What does a binder have to cover here? The surface is one side of a small protein: a strand near the start of its chain, the loop that follows, a short stretch of helix, and parts of neighbouring strands. The strand is rich in greasy side chains, with polar and charged ones between them, and its backbone is free to pair with a strand from a partner. The target is a KaiC-like domain-containing protein from the Asgard group, and the sequence shown may be only one domain of it. The binder is a minibinder of 67 residues.

Nothing here is measured: the structures are predicted, and each effect on binding is a computed judgement of how well the modelled interface holds together.

The target: MHLNELVINTGGLYVPNWKAIFEDLKTSEQTFTVYLRYMQKDTLAKIINVRVFEVHDDYVKLENPSGFGILAYEDVLYLVIPKM
The starting binder: SEEEIEEIHFEAVVRSLARLEEVLAEDRSDEPYVYFEIEFESHGYSVRVLGKAHKKENILRLRVYIN

The predicted pose of the binder on its target:
């Protein structure tokens, strides 16, 4: 049995508050995967098993064991947060 | 498999966005959130999805249970 929480941009009139979401993930020290709105080799581009390092007004800095990356909020399609 | 679980998550996203559109079209309340549940089978797994969406913040949260 697997339980995951997904957080999805629905693309409506209001921009999602990704800053608040990533601040919560930073505080809780959650590991998650980010799916981006770009394709890579016929699948959605993704950033696997990251944690929040720094939260900024329009981008987030993410870390994993291999290094760091910068992600603009506009590129985020959905997150997958493992729960069990 | 990990690939199957990943495909199930994407399927859950697609199905949930379609369902959310239906729920929002029929909603007449002043409540800030809408809720829904979806069940389907994929890759031999039973999948249950509980959705919660804020009407104005463009955020849909899902709890996806895969058995």
């Amino acid at each position: 049995m697997h339980l995951n929480e997904l957080v999805i941009n629905t693309g409506g009139l209001y921009v999602p508050n990704w800053k608040a979401i990533f601040e919560d993930l930073k505080t809780s020290e959650q590991t998650f995967t980010v799916y981006l709105r770009y394709m890579q080799k016929d699948t959605l581009a993704k950033i696997i098993n990251v944690r929040v390092f720094e939260v900024h007004d329009d981008y987030v800095k993410l870390e994993n064991p291999s290094g760091f990356g910068i992600l603009a909020y506009e590129d985020v399609l959905y997150l997958v947060i493992p729960k069990m | 498999s990990e690939e199957e679980i990943e495909e199930i998550h994407f399927e859950a996203v697609v199905r949930s966005l379609a369902r959310l559109e239906e729920v929002l079209a029929e909603d007449r309340s002043d409540e800030p959130y809408v809720y829904f549940e979806i069940e389907f089978e994929s890759h031999g797994y039973s999948v249950r999805v509980l959705g919660k969406a804020h009407k104005k913040e463009n955020i849909l949260r899902l709890r996806v249970y895969i058995n």

How does the starting design sit on this surface? The binder's last strand, roughly Ile59 to Ile66, runs along the target's first strand, His2 to Ile8, and the two pair backbone to backbone. The binder's first helix lies alongside. Its Glu6 faces the target's Tyr35 and Lys46, its Phe10 and Val13 meet the target's Tyr78, and its Leu17 rests on the target's Thr10. This design is the first template. Each swap is made on the template of the moment, and a design that is predicted to do better becomes the next one.

Say whether Leu60 to Phe, in the middle of the binder's last strand, raises binding. It doesn't; it is predicted to lower it, and by a large margin. Leu60 pairs through its backbone with the target's Ile8 and covers that residue's side chain. Phe60 keeps both contacts and adds the target's Thr10, while the binder's Leu17 loses its own hold on Thr10. The bulkier ring perhaps crowds its neighbour. The template stays as it was.

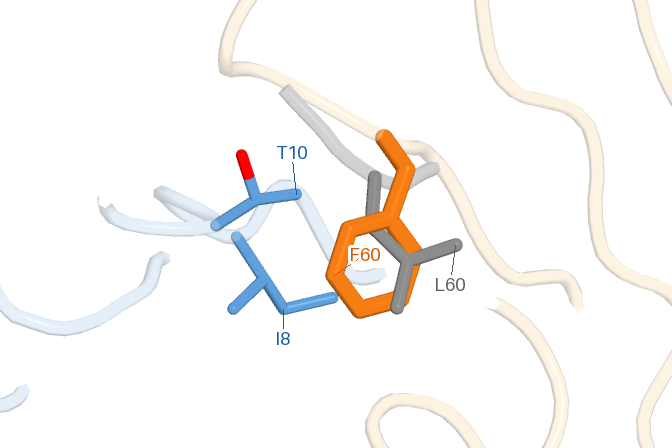
Leu60 to Phe in close-up, with the old side chain gray, the new one orange, and the target's Ile8 and Thr10 blue. These views use one predicted model apiece and draw its polar contacts as dashes; the text counts only contacts that most of the models share.

Would you kindly tell me whether the Val64 to Lys variant, further along the same strand, is a gain or a loss for binding, in your view? Seemingly a loss, and a large one by prediction. Val64 pairs through its backbone with the target's Asn4. With Lys64 the model no longer places this part reliably, so there are no new contacts to read. Lysine is longer than valine and carries a charge, and either could be the trouble. The template is unchanged.

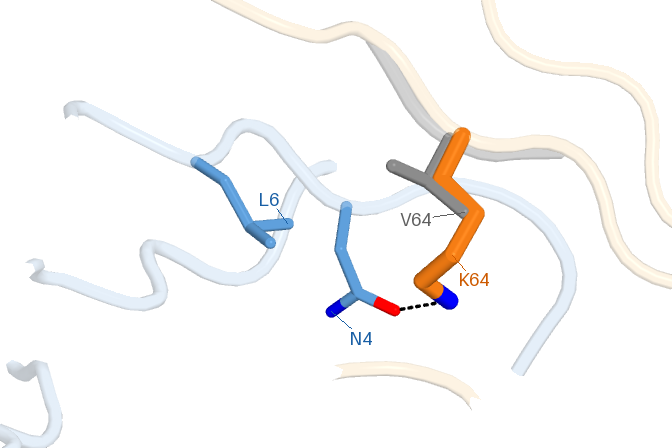
Val64 to Lys in close-up, with the target's Asn4 and Leu6.

How would you characterise the impact of Lys56 to Asn, in the loop before the last strand, on the bound state? The bound state is predicted to be stabilised. Lys56 has no lasting contact with the target, and Asn56 manages only a light touch on the target's Tyr14. Elsewhere, the binder's Arg61 lets go of the target's Val7. These contacts don't account for the gain. Asn56 is carried forward in the new template.

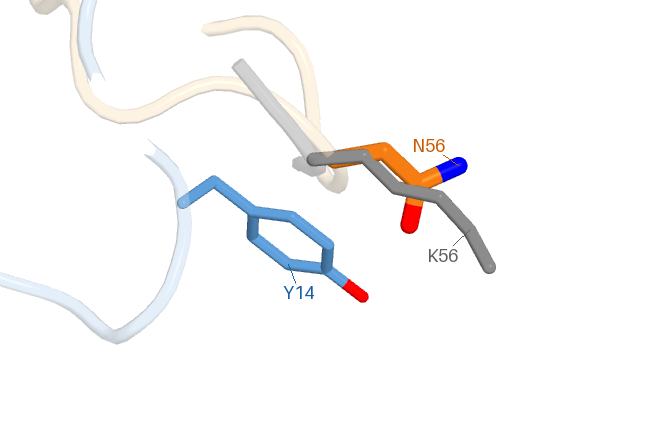
Lys56 to Asn in close-up, with the target's Tyr14.

Say whether Glu6 to Lys, in the binder's first helix, raises binding. It doesn't; the prediction is that it lowers it, and severely. Glu6 hydrogen-bonds to the target's Tyr35, lies against that ring, and forms a salt bridge with the target's Lys46. Lys6 gives all of this up and leaves one positive charge close to another. Repulsion between the two lysines is the likely reason. The template keeps Glu6.

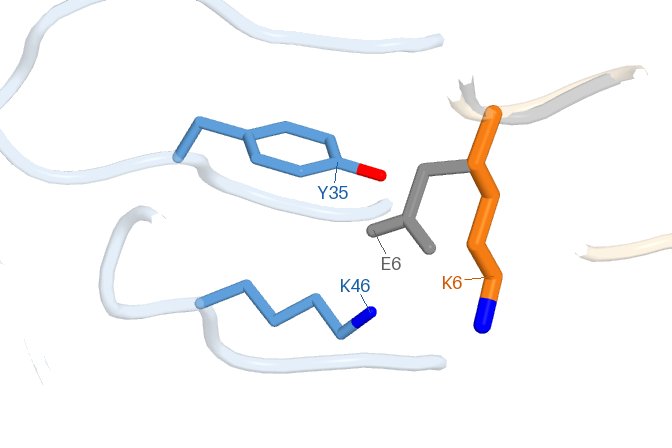
Glu6 to Lys in close-up, with the target's Tyr35 and Lys46.

Would you kindly tell me whether the Leu60 to Phe variant, now tried beside Asn56, is a gain or a loss for binding, in your view? Seemingly a loss again, and the predicted drop is again large. As before, Phe60 keeps its backbone pairing with the target's Ile8, still covers that side chain, and reaches the target's Thr10. This time the binder's Arg61 even picks up a contact with the target's Val7. More contact, then, is no guarantee of a better design, and the ring's size remains the natural suspect. The template still has Leu60.

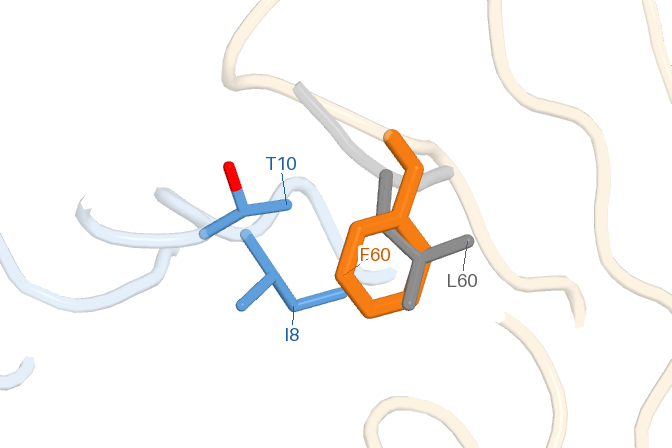
Leu60 to Phe on the template with Asn56, in close-up with the target's Ile8 and Thr10.

How would you characterise the impact of Arg63 to Lys, in the last strand, on the bound state? The bound state is essentially unaltered, according to the model. Arg63 only grazes the target's Leu3 and Asn4. Lys63 grazes the same two and also comes near the target's Glu5. Both side chains are long and positively charged, which probably explains why so little changes. The template keeps Arg63.

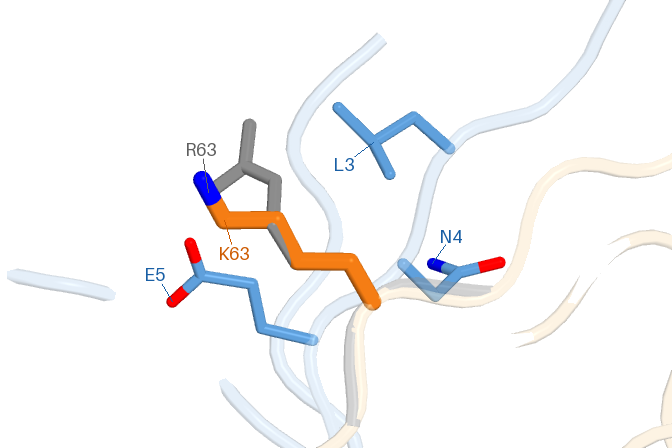
Arg63 to Lys in close-up, with the target's Leu3, Asn4 and Glu5.

Say whether Glu6 to Trp together with Leu17 to Tyr, two swaps in the first helix, raises binding. The pair doesn't; it is predicted to lower it, and heavily. In the template, Glu6 holds the target's Tyr35 and Lys46, and Leu17 covers the target's Thr10. In the variant neither new side chain is placed with any certainty. Tryptophan cannot replace glutamate's negative charge, which may be part of the cost, but the two swaps came together and the blame can't be divided. The template is unchanged.

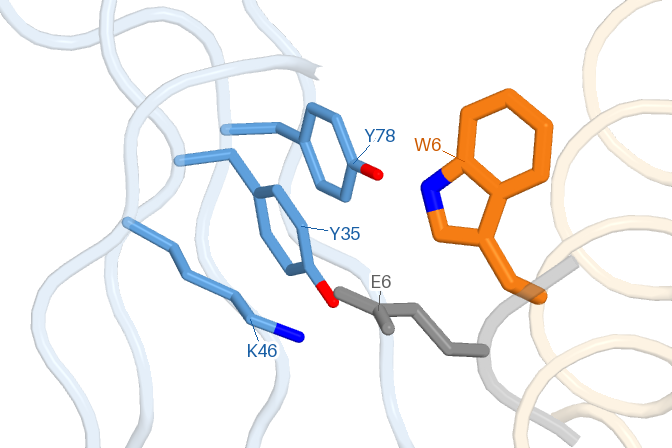
Glu6 to Trp in close-up, with the target's Tyr35, Lys46 and Tyr78.

Would you kindly tell me whether the Ala53 to Lys variant, in the binder's second strand, is a gain or a loss for binding, in your view? Seemingly a gain, by prediction. Ala53 has no steady contact with the target, whereas Lys53 lies against the target's Thr10. Nearby, the side chain of the binder's Asn58 moves its hydrogen bond from the backbone of the target's Gly12 to that of Gly11. Lysine's greater length presumably lets it reach what alanine can't. Lys53 joins Asn56 in the new template.

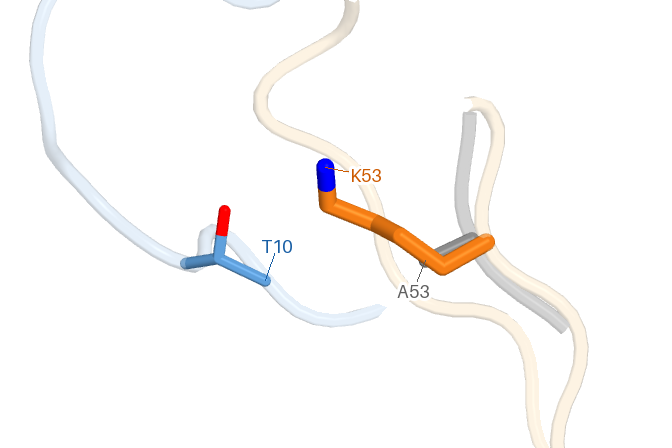
Ala53 to Lys in close-up, with the target's Thr10.

How would you characterise the impact of Leu17 to Ala, in the first helix, on the bound state? The bound state is predicted to be destabilised. Leu17 rests on the target's Thr10, and Ala17 has no lasting contact at all. The binder's Phe10 also loses its contact with the target's Tyr78. Alanine is probably just too small to fill the space. Leu17 stays in the template.

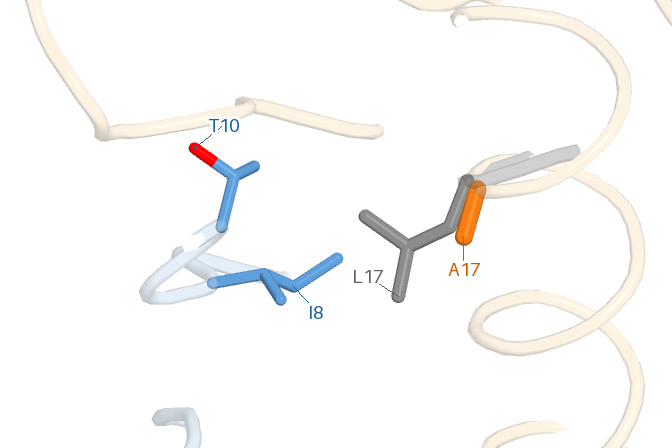
Leu17 to Ala in close-up, with the target's Ile8 and Thr10.

Say whether Val64 to Phe raises binding. It doesn't; the model expects it to lower it, and by a wide margin. In the present template Val64 pairs through its backbone with the target's Asn4 and touches the target's Leu6. Phe64 keeps both and also presses on Asn4's side chain. Around it, the binder's Glu6 and His9 gain contacts with the target's Lys46 and Val80, but His9 loses Asn4, Phe10 loses Tyr78, and Asn58 loses its hydrogen bond to Gly11. The large ring may be pushing its surroundings out of place. The template keeps Val64.

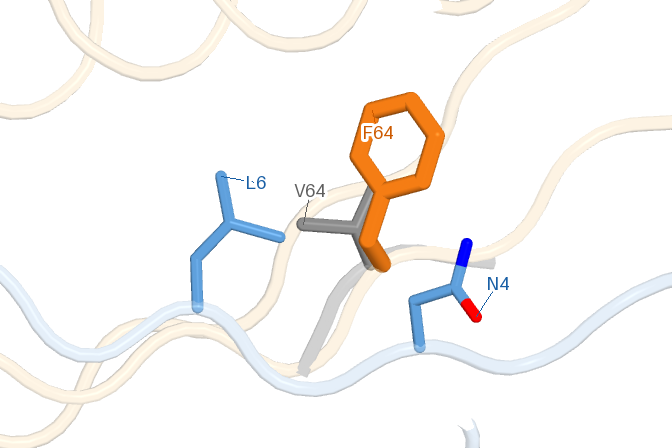
Val64 to Phe in close-up, with the target's Asn4 and Leu6.

Would you kindly tell me whether the Val64 to Ile variant, a much smaller change at the same place, is a gain or a loss for binding, in your view? Seemingly a loss, by prediction. Ile64 keeps the backbone pairing with the target's Asn4 and the contact with Leu6. The visible difference lies elsewhere: the binder's Phe10 again loses the target's Tyr78. Isoleucine is only slightly larger than valine, so space here may be tight. The template is unchanged.

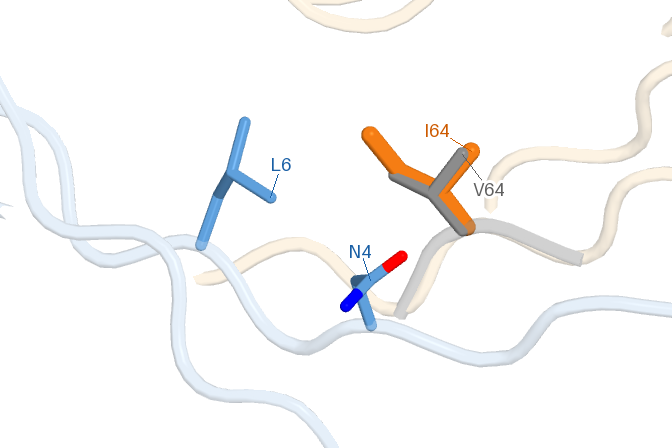
Val64 to Ile in close-up, with the target's Asn4 and Leu6.

How would you characterise the impact of His9 to Leu, in the first helix, together with Asn58 to Gly, in the loop before the last strand, on the bound state? The bound state is predicted to be stabilised. His9 hydrogen-bonds to the target's Asn4 and touches Asn4 and Leu6; Leu9 gives up that bond and lies against Asn4 and Val80. Gly58 keeps the backbone hydrogen bonds to the target's Thr10, but loses the side chain's bonds to the backbones of Gly11 and Tyr14. Meanwhile the salt bridge to the target's Glu5 passes from the binder's Arg61 to its Arg63, and Val64 loses its contact with Leu6. Leucine does suit a greasy neighbour such as Val80, but nothing here separates the two swaps. Both enter the new template.

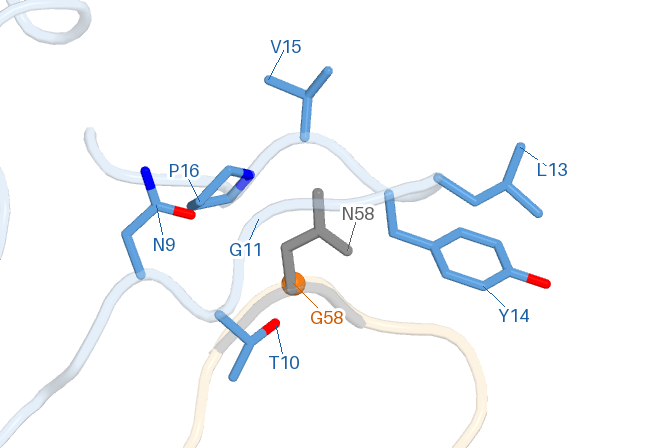
Asn58 to Gly in close-up, with the target's loop from Asn9 to Pro16, including Thr10, Gly11 and Tyr14.

Say whether Lys53 to Leu raises binding. It doesn't; it is predicted to lower it. Lys53 lies against the target's Thr10, while Leu53 makes only fleeting contact there. Leucine is shorter and has no polar end, which plausibly suits it less to a polar threonine. Lys53 stays in the template.

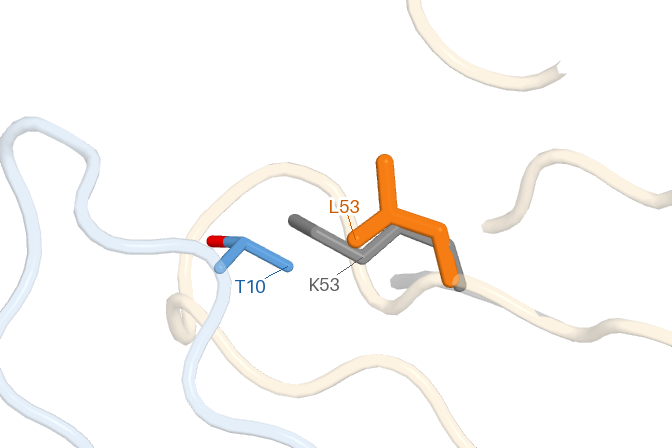
Lys53 to Leu in close-up, with the target's Thr10.

Would you kindly tell me whether the Arg61 to Lys variant, in the last strand, is a gain or a loss for binding, in your view? Seemingly neither; the prediction is a wash. Arg61 brushes the target's Leu6, Val7 and Ile21, and Lys61 brushes only Leu6 and Ile21. The binder's Ile59 loses its contact with Ile21 as well. The positive charge is kept and the contacts were light to begin with, which probably explains the small effect. Arg61 remains in the template.

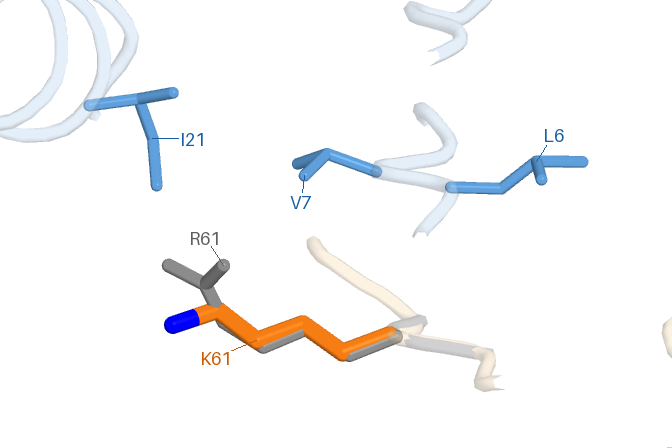
Arg61 to Lys in close-up, with the target's Leu6, Val7 and Ile21.

How would you characterise the impact of Leu60 to Ile on the bound state? The bound state is more or less unaltered, by prediction. Ile60 keeps the backbone pairing with the target's Ile8, but its side chain now rests on Thr10 instead. The binder's Ile59 gains Ile8 and loses Trp18, and Leu17 loses Thr10. Leucine and isoleucine are equal in size and equally greasy, which is likely why the exchange is tolerated. The template keeps Leu60.

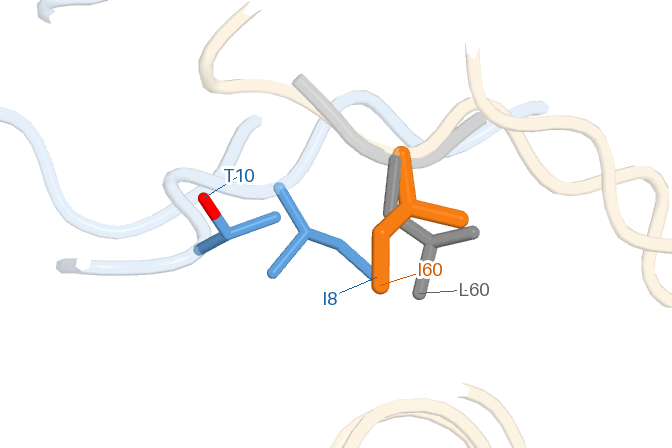
Leu60 to Ile in close-up, with the target's Ile8 and Thr10.

Say whether Asn56 to Met raises binding. It doesn't; predicted binding is flat. In this template Asn56 hydrogen-bonds to the target's Tyr14 and lies against it. Met56 can't make that bond but still covers the ring. Greasy contact with the aromatic ring perhaps makes up for the lost bond. Asn56 stays.

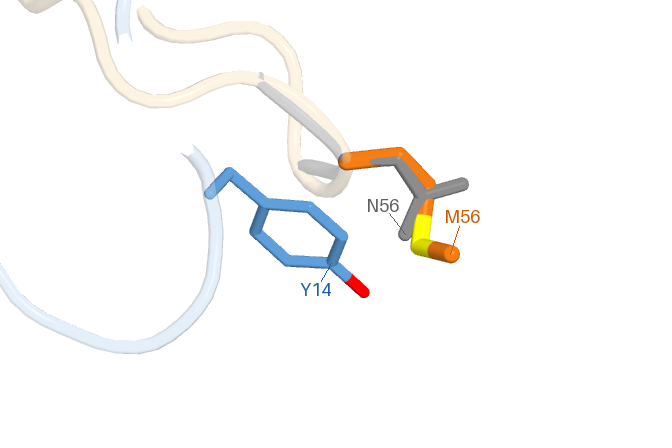
Asn56 to Met in close-up, with the target's Tyr14.

Would you kindly tell me whether the Arg61 to Leu and Leu62 to Glu variant, two adjacent swaps in the last strand, is a gain or a loss for binding, in your view? Seemingly a loss, and a large one by prediction. Leu62 pairs through its backbone with the target's Leu6 and covers Leu6 and Ile8, while Arg61 touches the target only lightly. In the variant, neither new residue has a dependable position. A charged glutamate is a poor match for two greasy side chains, a probable cause, though the swaps weren't tried apart. The template is unchanged.

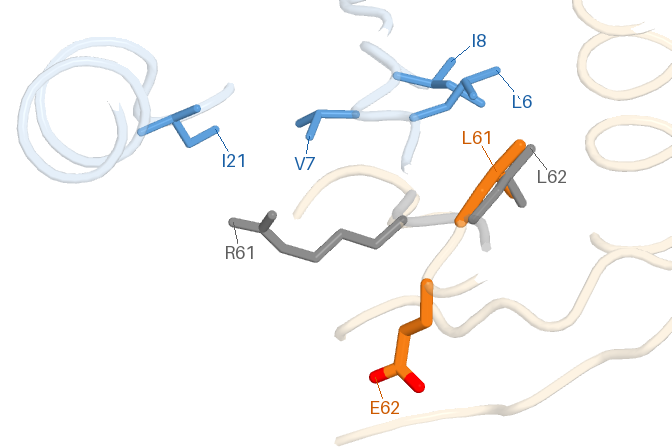
Arg61 to Leu and Leu62 to Glu, laid onto the earlier design's pose, with the target's Leu6, Val7, Ile8 and Ile21.

How would you characterise the impact of Leu60 to Arg together with Arg61 to Ala on the bound state? The bound state is predicted to be strongly destabilised. Leu60's pairing with the target's Ile8 and its cover of that side chain can no longer be read with confidence, nor can Arg61's light contacts. Placing a charge where a greasy residue met Ile8 is a likely cause, but the two swaps came as a pair. The template stands.

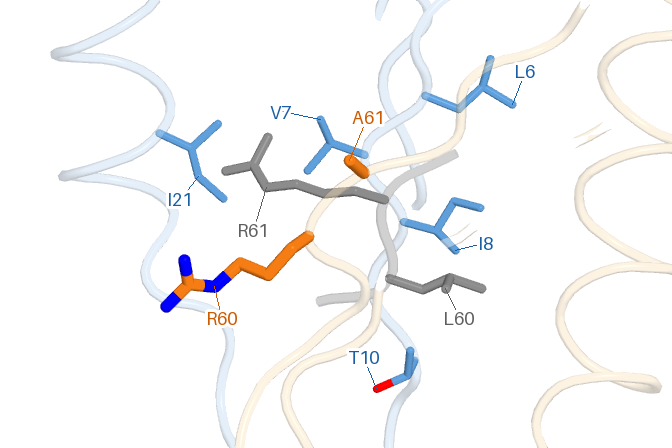
Leu60 to Arg and Arg61 to Ala, laid onto the earlier design's pose, with the target's Leu6, Val7, Ile8, Thr10 and Ile21.

Which design is the overall best, then? It is the template carrying Leu9, Lys53, Asn56 and Gly58, predicted to be far better than the start, with an interface modelled confidently. Whether it binds in reality is unknown.

The final binder: SEEEIEEILFEAVVRSLARLEEVLAEDRSDEPYVYFEIEFESHGYSVRVLGKKHKNEGILRLRVYIN

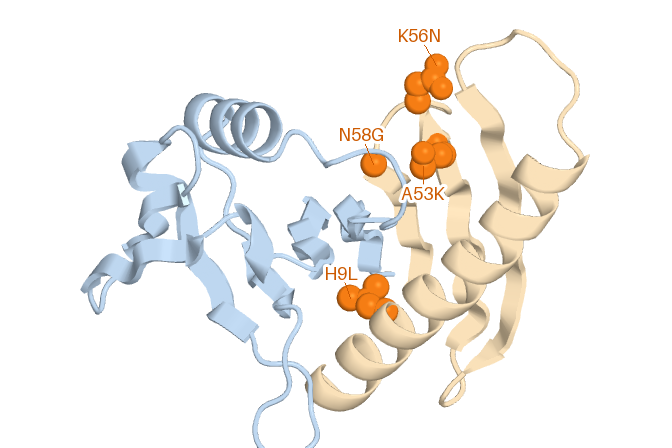
The whole final complex, target pale blue and binder pale orange, with the side chains that differ from the start as orange spheres.

So what does this target want from a binder? The predictions favor a strand that pairs along His2 to Ile8 of the target, with greasy side chains facing its greasy ones. At binder position 60 they favor leucine or isoleucine and disfavor phenylalanine; arginine fared badly too, though only alongside a second swap. Leu62 looks worth keeping, with the same caution about its glutamate variant. Position 64 favors valine over isoleucine, phenylalanine or lysine. Positions 61 and 63 accept either arginine or lysine, and a positive charge there can reach the target's Glu5.

On the helix, the predictions favor an acid at position 6, facing the target's Tyr35 and Lys46, and warn clearly against a lysine. They favor leucine over alanine at position 17. Phe10 and Val13 cover the target's Tyr78 throughout much of this work, but were never swapped, so their worth is untested. Around the target's loop, lysine is favored at position 53 over alanine or leucine, and asparagine at 56 over lysine, with methionine about equal. Leu9 and Gly58 are favored as a pair, and which of them matters more remains open.